# Side chains at a minibinder interface with a Pseudomonas protein

The target was an N-acetyltransferase domain-containing protein from Pseudomonas.

Target sequence, possibly a single domain: MQTRLVGYHDLDPHQCQQLEKLEVTPEQTQFSGDIYTALNTLLVNPNPNVCGFVLLADERPLGFFLLKRGDCLPHWAQEELAATLHALQIDRREQGKGLGKACLQALPAALSLKWPDITQLMLSVDADNSAAIGLYVGQGWIDTGEAYRGRIGFERRLVLKL

Starting minibinder: MSDAEILRGARRLARRIRRKLRELRRQYAANEGDDGRRANLRSRMQFYQLLQRRLRRLVRDRDFEALPYIIEKSNEHLDQ

Structure prediction before any mutation:
Amino acid sequence: MQTRLVGYHDLDPHQCQQLEKLEVTPEQTQFSGDIYTALNTLLVNPNPNVCGFVLLADERPLGFFLLKRGDCLPHWAQEELAATLHALQIDRREQGKGLGKACLQALPAALSLKWPDITQLMLSVDADNSAAIGLYVGQGWIDTGEAYRGRIGFERRLVLKL
Amino acid sequence: MSDAEILRGARRLARRIRRKLRELRRQYAANEGDDGRRANLRSRMQFYQLLQRRLRRLVRDRDFEALPYIIEKSNEHLDQ
């Protein structure tokens, strides 16, 4: 399986329609949202400080995430030259195959091409989302404590220095 | 919720999406010469076209497990 990370706007129309069918589990939806909520964020009020990335596996769009910077940063990530990762989703039919790891491994290079001035990445993750925390920590992200109190409980702030 | 109730909700949502797209097309036509505004409107239309395609597919396939969630979330997007 060959993977590559591309910008959402670089998809052809067939790939866009394939991405629309990306699904996560109901449990995962409460943490990451679904693909349509993420595309709403990207498309309804376009902003140069928000971009979408798609993981292609054998040219099929099977992963997605958003990056935000600047005036789109959340309150808990108001750091100089920072970007935040949101809405990481891997299609449920293809989970357990290392695609989340592939996204995170490709992310620094993709970010340096898109926003070369960014020096750190941040995210918040529900403290109960042990699968996601394990993935991020396994890829070198550092848990820096409580980010904020969320709807279900509190969120952890994880940081990756670039 | 019965299948019939779900399909009635889907038909109501379909009408809402069509109305939103007509509104956006009118705004697009009204903004000739404003390339930035037109680009933003086109991006918004793209999103509602995505919702429309998903709804049509789910109704055609009679996906009653997925439809109630999709109807709820789509109405939330339209309520903004």

All structures and binding outcomes here are computational predictions, and none was measured.

## Along the binder's second helix

The first design carried R54M/R57D, and its predicted affinity was lower than that of the starting binder. Binder Arg54 had formed a salt bridge with target Asp34 and rested against target Tyr36, while binder Arg57 lay against target Lys21. Met54 only grazed target Glu20, and Asp57 hardly reached Lys21 despite their opposite charges. The starting binder remained the template, meaning the best design so far, on which the next mutations were made.

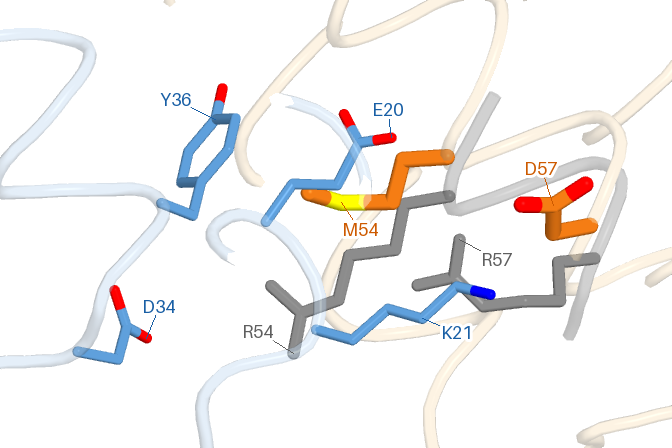
R54M/R57D, with old side chains in gray, new ones in orange, and target Glu20, Lys21, Asp34 and Tyr36 in blue. Dashes in these pictures mark polar contacts in a single prediction; the description keeps to bonds found in a majority of the models.

Q46Y was predicted to impair binding severely. In the template, Gln46 hydrogen-bonded to target Tyr8 and leaned on target Leu43. With tyrosine, the binder could not be placed reliably. A rigid ring may be unable to put its polar group where glutamine's flexible amide sat.

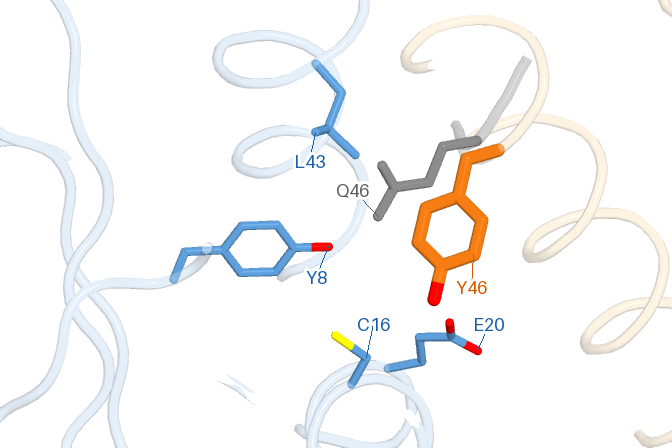
Q46Y laid onto the template's pose, near target Tyr8, Cys16, Glu20 and Leu43.

With Q46L/R53Y, predicted affinity was far lower, and no dependable binding mode emerged. Leucine cannot make the side-chain hydrogen bond to target Tyr8, and tyrosine lacks the charge behind binder Arg53's salt bridge to target Glu20. Either loss could have been responsible.

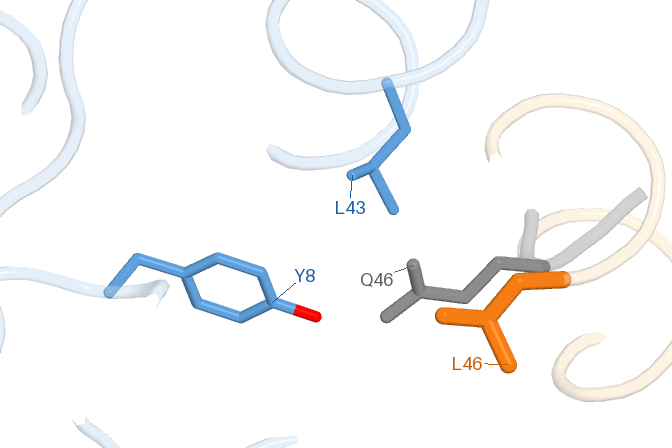
Q46L superimposed on the template's pose, beside target Tyr8 and Leu43.

N40F/F47V lowered predicted affinity sharply. Binder Asn40 had touched target Pro46, and binder Phe47 had covered a helical patch formed by target Leu39, Asn40, Leu43 and Val44. Valine is probably too small to span that patch, although the new pose was uncertain and N40F may have contributed.

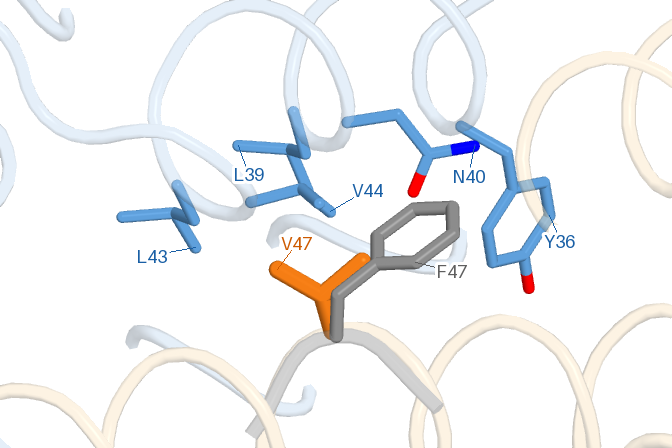
F47V among target Tyr36, Leu39, Asn40, Leu43 and Val44.

The F47Q/R53F design was also predicted to bind far more weakly. It offered a polar amide to the largely hydrophobic patch beneath binder Phe47, and an uncharged ring to target Glu20. Both are plausible mismatches, but there was no trustworthy pose in which to examine them.

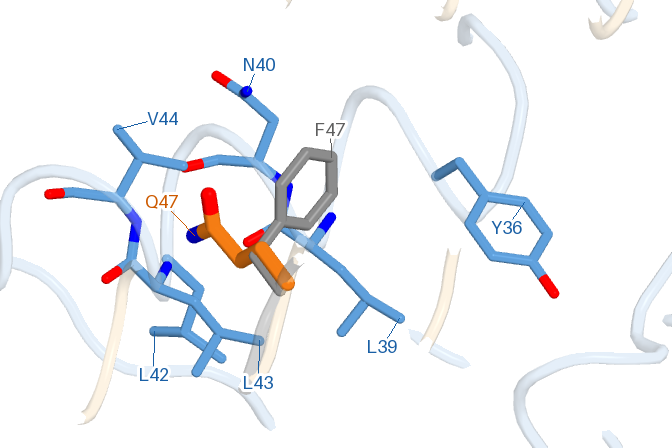
F47Q laid onto the template's pose, with target residues including Leu39, Asn40, Leu43 and Val44.

## The binder's C-terminus

Q80R was predicted to impair binding greatly. Gln80, the binder's last residue, had only brushed target Asn40, yet the arginine variant had no well-defined position on the target. The contacts do not explain so large an effect.

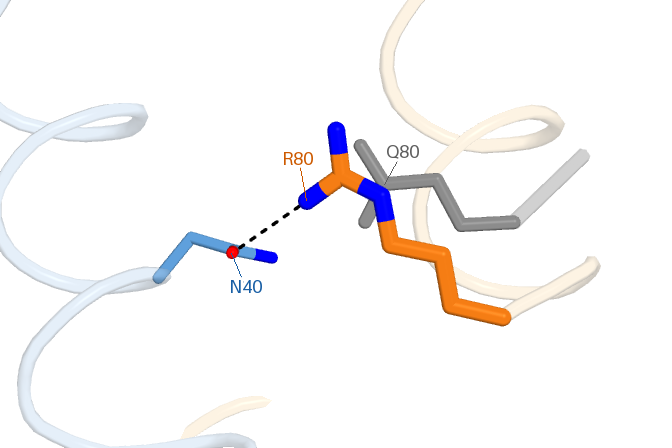
Q80R next to target Asn40.

## Helix 2 opposite target Leu43 and Tyr36

For S43T, predicted affinity was much lower. Binder Ser43 had hydrogen-bonded to the backbone of target Leu43. Threonine keeps the hydroxyl but adds a methyl group, and the complex could no longer be modelled with confidence. A side chain this close to the target's backbone may have no room to grow.

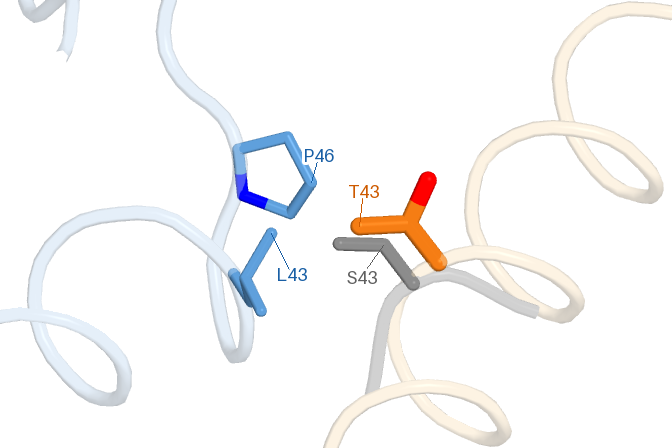
S43T beside target Leu43 and Pro46.

R54I caused a large drop in predicted affinity and left the pose unresolved. Isoleucine cannot replace arginine's salt bridge to target Asp34, and its short, branched side chain may also reach target Tyr36 poorly.

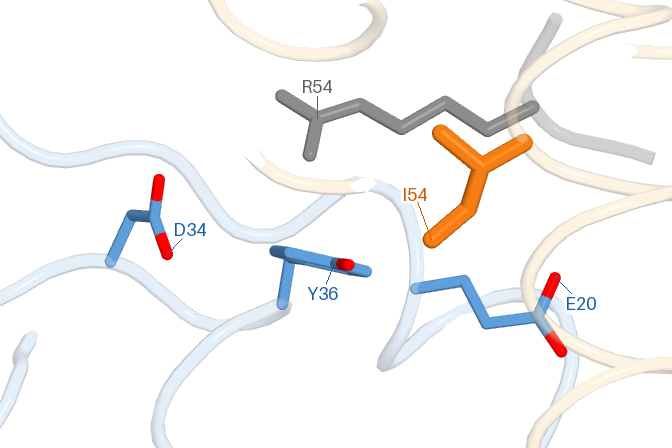
R54I with target Glu20, Asp34 and Tyr36.

At the same position, R54W was predicted to impair binding, though less severely. Tryptophan lay against target Ile35 and Tyr36. Helix 3 of the binder also engaged Tyr36, through packing by Ile70 and Lys73 and a hydrogen bond from Ser74. These gains apparently did not make up for losing arginine and its bridge to target Asp34, a reminder that added contacts need not raise predicted affinity.

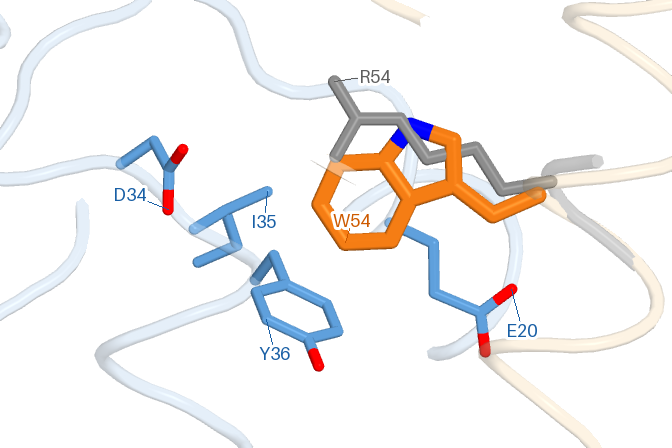
R54W with target Glu20, Asp34, Ile35 and Tyr36.

S43M/R54F gave far lower predicted affinity and no reliable placement. It removed both the hydroxyl that bonded to the backbone of target Leu43 and the charge that paired with target Asp34. Each binder position had already been sensitive alone, so neither mutation could be singled out.

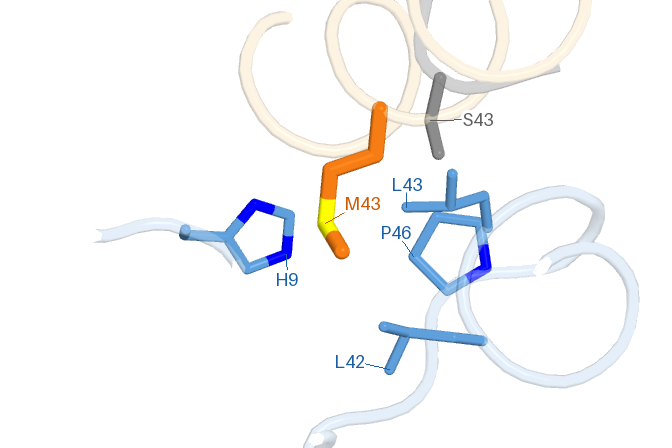
S43M near target His9, Leu42, Leu43 and Pro46.

## The middle of helix 2

L50I was predicted to improve binding greatly. Binder Leu50 had sat against target Glu20 and Leu39, whereas Ile50 met Glu20 and Tyr36. Elsewhere, binder Arg57 gained a hydrogen bond to target Tyr36 and binder Gln80 gained one to target Asn40, while binder Leu51 lost its contact with Tyr36. Leucine and isoleucine differ only in where they branch, so the benefit probably came from shape, perhaps through a small change in how the helix was seated. This design became the template.

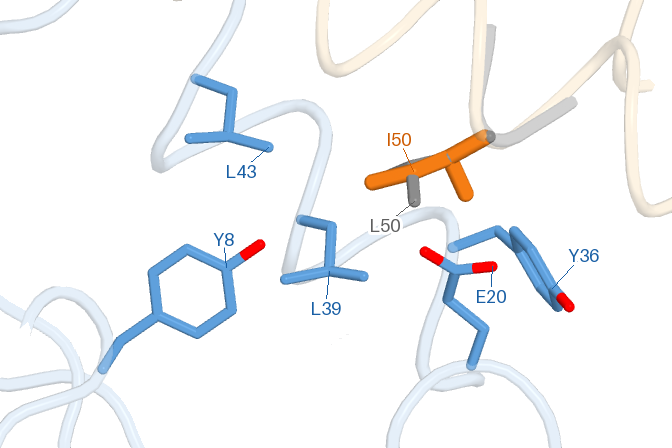
L50I surrounded by target Tyr8, Glu20, Tyr36, Leu39 and Leu43.

On that template, F47I made predicted affinity much lower. Ile47 kept target Leu39 and Asn40 and reached Tyr36, but let go of Leu43 and Val44, and the binder shifted. Binder Asn40 traded target Pro46 for a hydrogen bond to the backbone of target Val44, binder Leu51 regained Tyr36, and binder Arg54 paired with target Glu23. Meanwhile, the hydrogen bonds from binder Arg44 to the Val44 backbone and from binder Gln46 to target Tyr8 disappeared. The phenyl ring seemed to hold the helix in register for its neighbours.

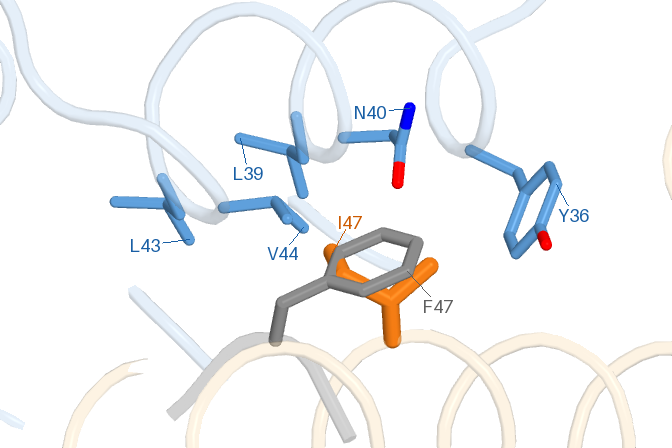
F47I facing target Tyr36, Leu39, Asn40, Leu43 and Val44.

F47K/R54L was predicted to impair binding heavily, and its pose was indeterminate. Lysine would bring a charge into the mostly nonpolar patch that binder Phe47 had covered, which is usually costly, while leucine removed the polar tip of binder Arg54. Both may have mattered.

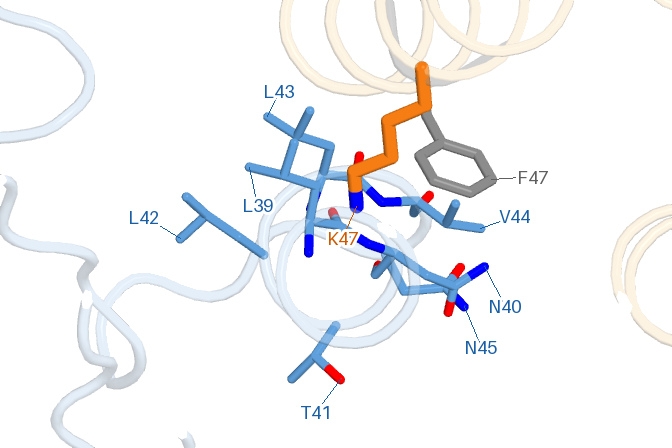
F47K overlaid on the template's pose, alongside target Leu39 through Asn45.

## Helix 3 and neighbouring helix 2

With A66R/I70F, predicted affinity was higher. Neither Ala66 nor Ile70, both in the binder's third helix, had contacted the target steadily in the template. Arg66 now formed a salt bridge with Glu23 in a target loop, and Phe70 settled against target Tyr36. On helix 2, Ile50 picked up target Leu39, Leu51 returned to Tyr36, and Arg54 hydrogen-bonded to that same tyrosine, while the hydrogen bonds from binder Arg57 and Gln80 were lost. Extending the interface onto another helix probably helped, though the two mutations shared the credit. Both joined L50I in the template.

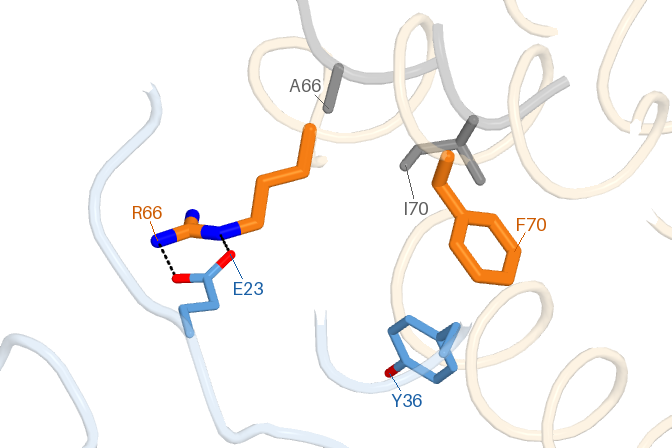
A66R/I70F with target Glu23 and Tyr36.

Predicted affinity fell steeply with I50H/R53Y. Binder Ile50 had fitted among target Glu20, Tyr36 and Leu39, and binder Arg53 had touched target Gln17 while bridging to Glu20. No convincing pose was found. A polar ring in place of isoleucine, the missing positive charge, or both could account for this.

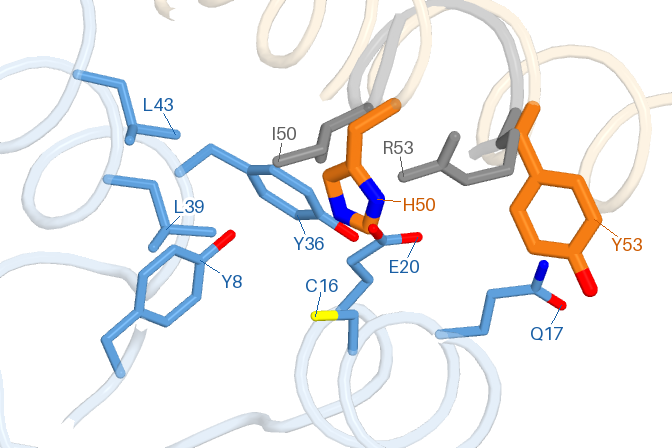
I50H/R53Y laid onto the template's pose, with target residues including Gln17, Glu20, Tyr36 and Leu39.

N40D/R57D left predicted affinity essentially unchanged, and the template was kept. Binder Asp40 touched target Pro46 as asparagine had, Asp57 kept only a faint contact with target Lys21, and binder Ile50 lost target Leu39. Unless the mutations offset each other, both positions tolerated an acid. This hints that R54M drove the loss in the first design, although the templates differed.

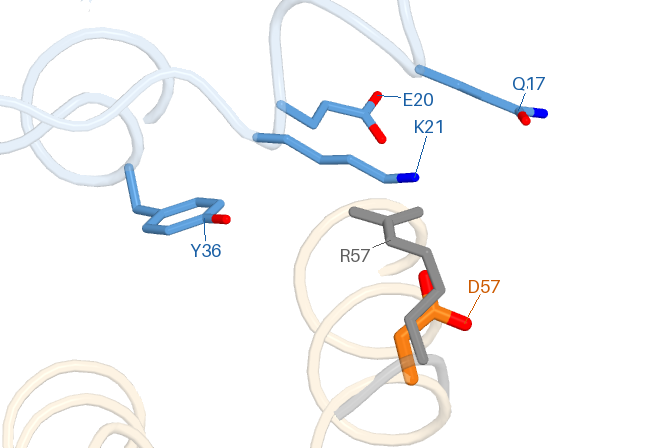
R57D near target Gln17, Glu20, Lys21 and Tyr36.

R66Y was predicted to impair binding. Tyrosine gave up the packing and salt bridge with target Glu23 and merely skimmed target Tyr36. Because binder Phe70 was retained, this comparison isolated position 66 and suggested that its charge pairing contributed in its own right.

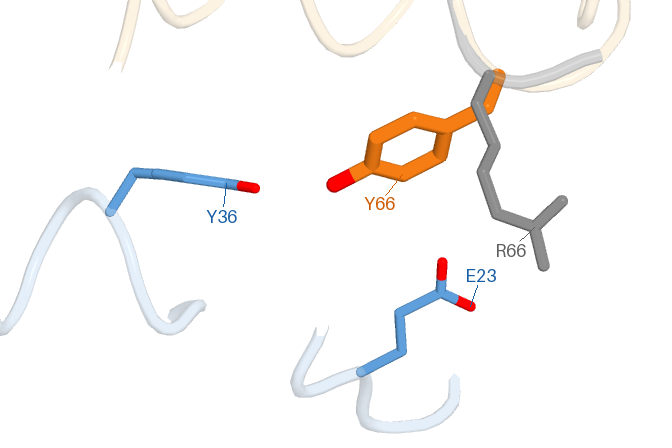
R66Y with target Glu23 and Tyr36.

## The whole interface

The best design was L50I/A66R/I70F, with far higher predicted affinity than the starting binder and a confidently modelled interface.

Its sequence: MSDAEILRGARRLARRIRRKLRELRRQYAANEGDDGRRANLRSRMQFYQILQRRLRRLVRDRDFERLPYFIEKSNEHLDQ

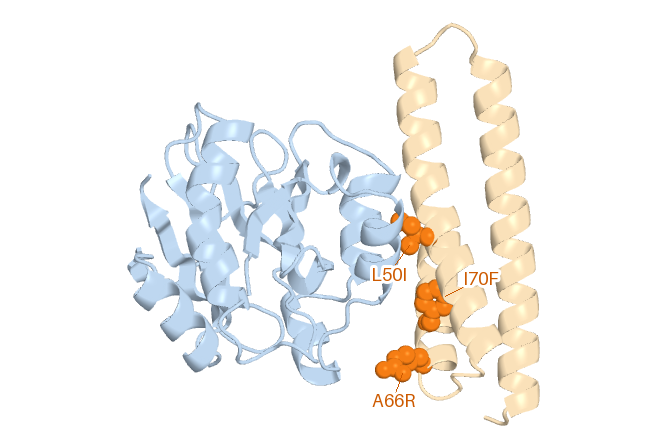
The final complex, with the target in pale blue, the binder in pale orange and the L50I/A66R/I70F side chains as orange spheres.

The predictions favored a hydrophobic center with closely matched shapes. Binder Phe47 spanned target Leu39, Asn40, Leu43 and Val44, and isoleucine was preferred to leucine at binder position 50. Binder Ile50, Leu51, Arg54 and Phe70 gathered around target Tyr36, although I70F was never tested alone.

Around that center, they favored specific polar partners on the binder: a small serine at 43 for the backbone of target Leu43, glutamine at 46 for target Tyr8, and arginines at 53 and 66 for target Glu20 and Glu23. The case for Arg53 rested on paired mutations. Arginine was also preferred at 54, though in the final model it hydrogen-bonded to target Tyr36, and target Asp34 was met by binder Tyr69.

The changes to avoid, by these predictions, were smaller or polar replacements for binder Phe47, extra bulk at 43, nonpolar or aromatic substitutes for those polar partners, and arginine at the C-terminus. Binder positions 40 and 57 appeared more forgiving, at least toward aspartate.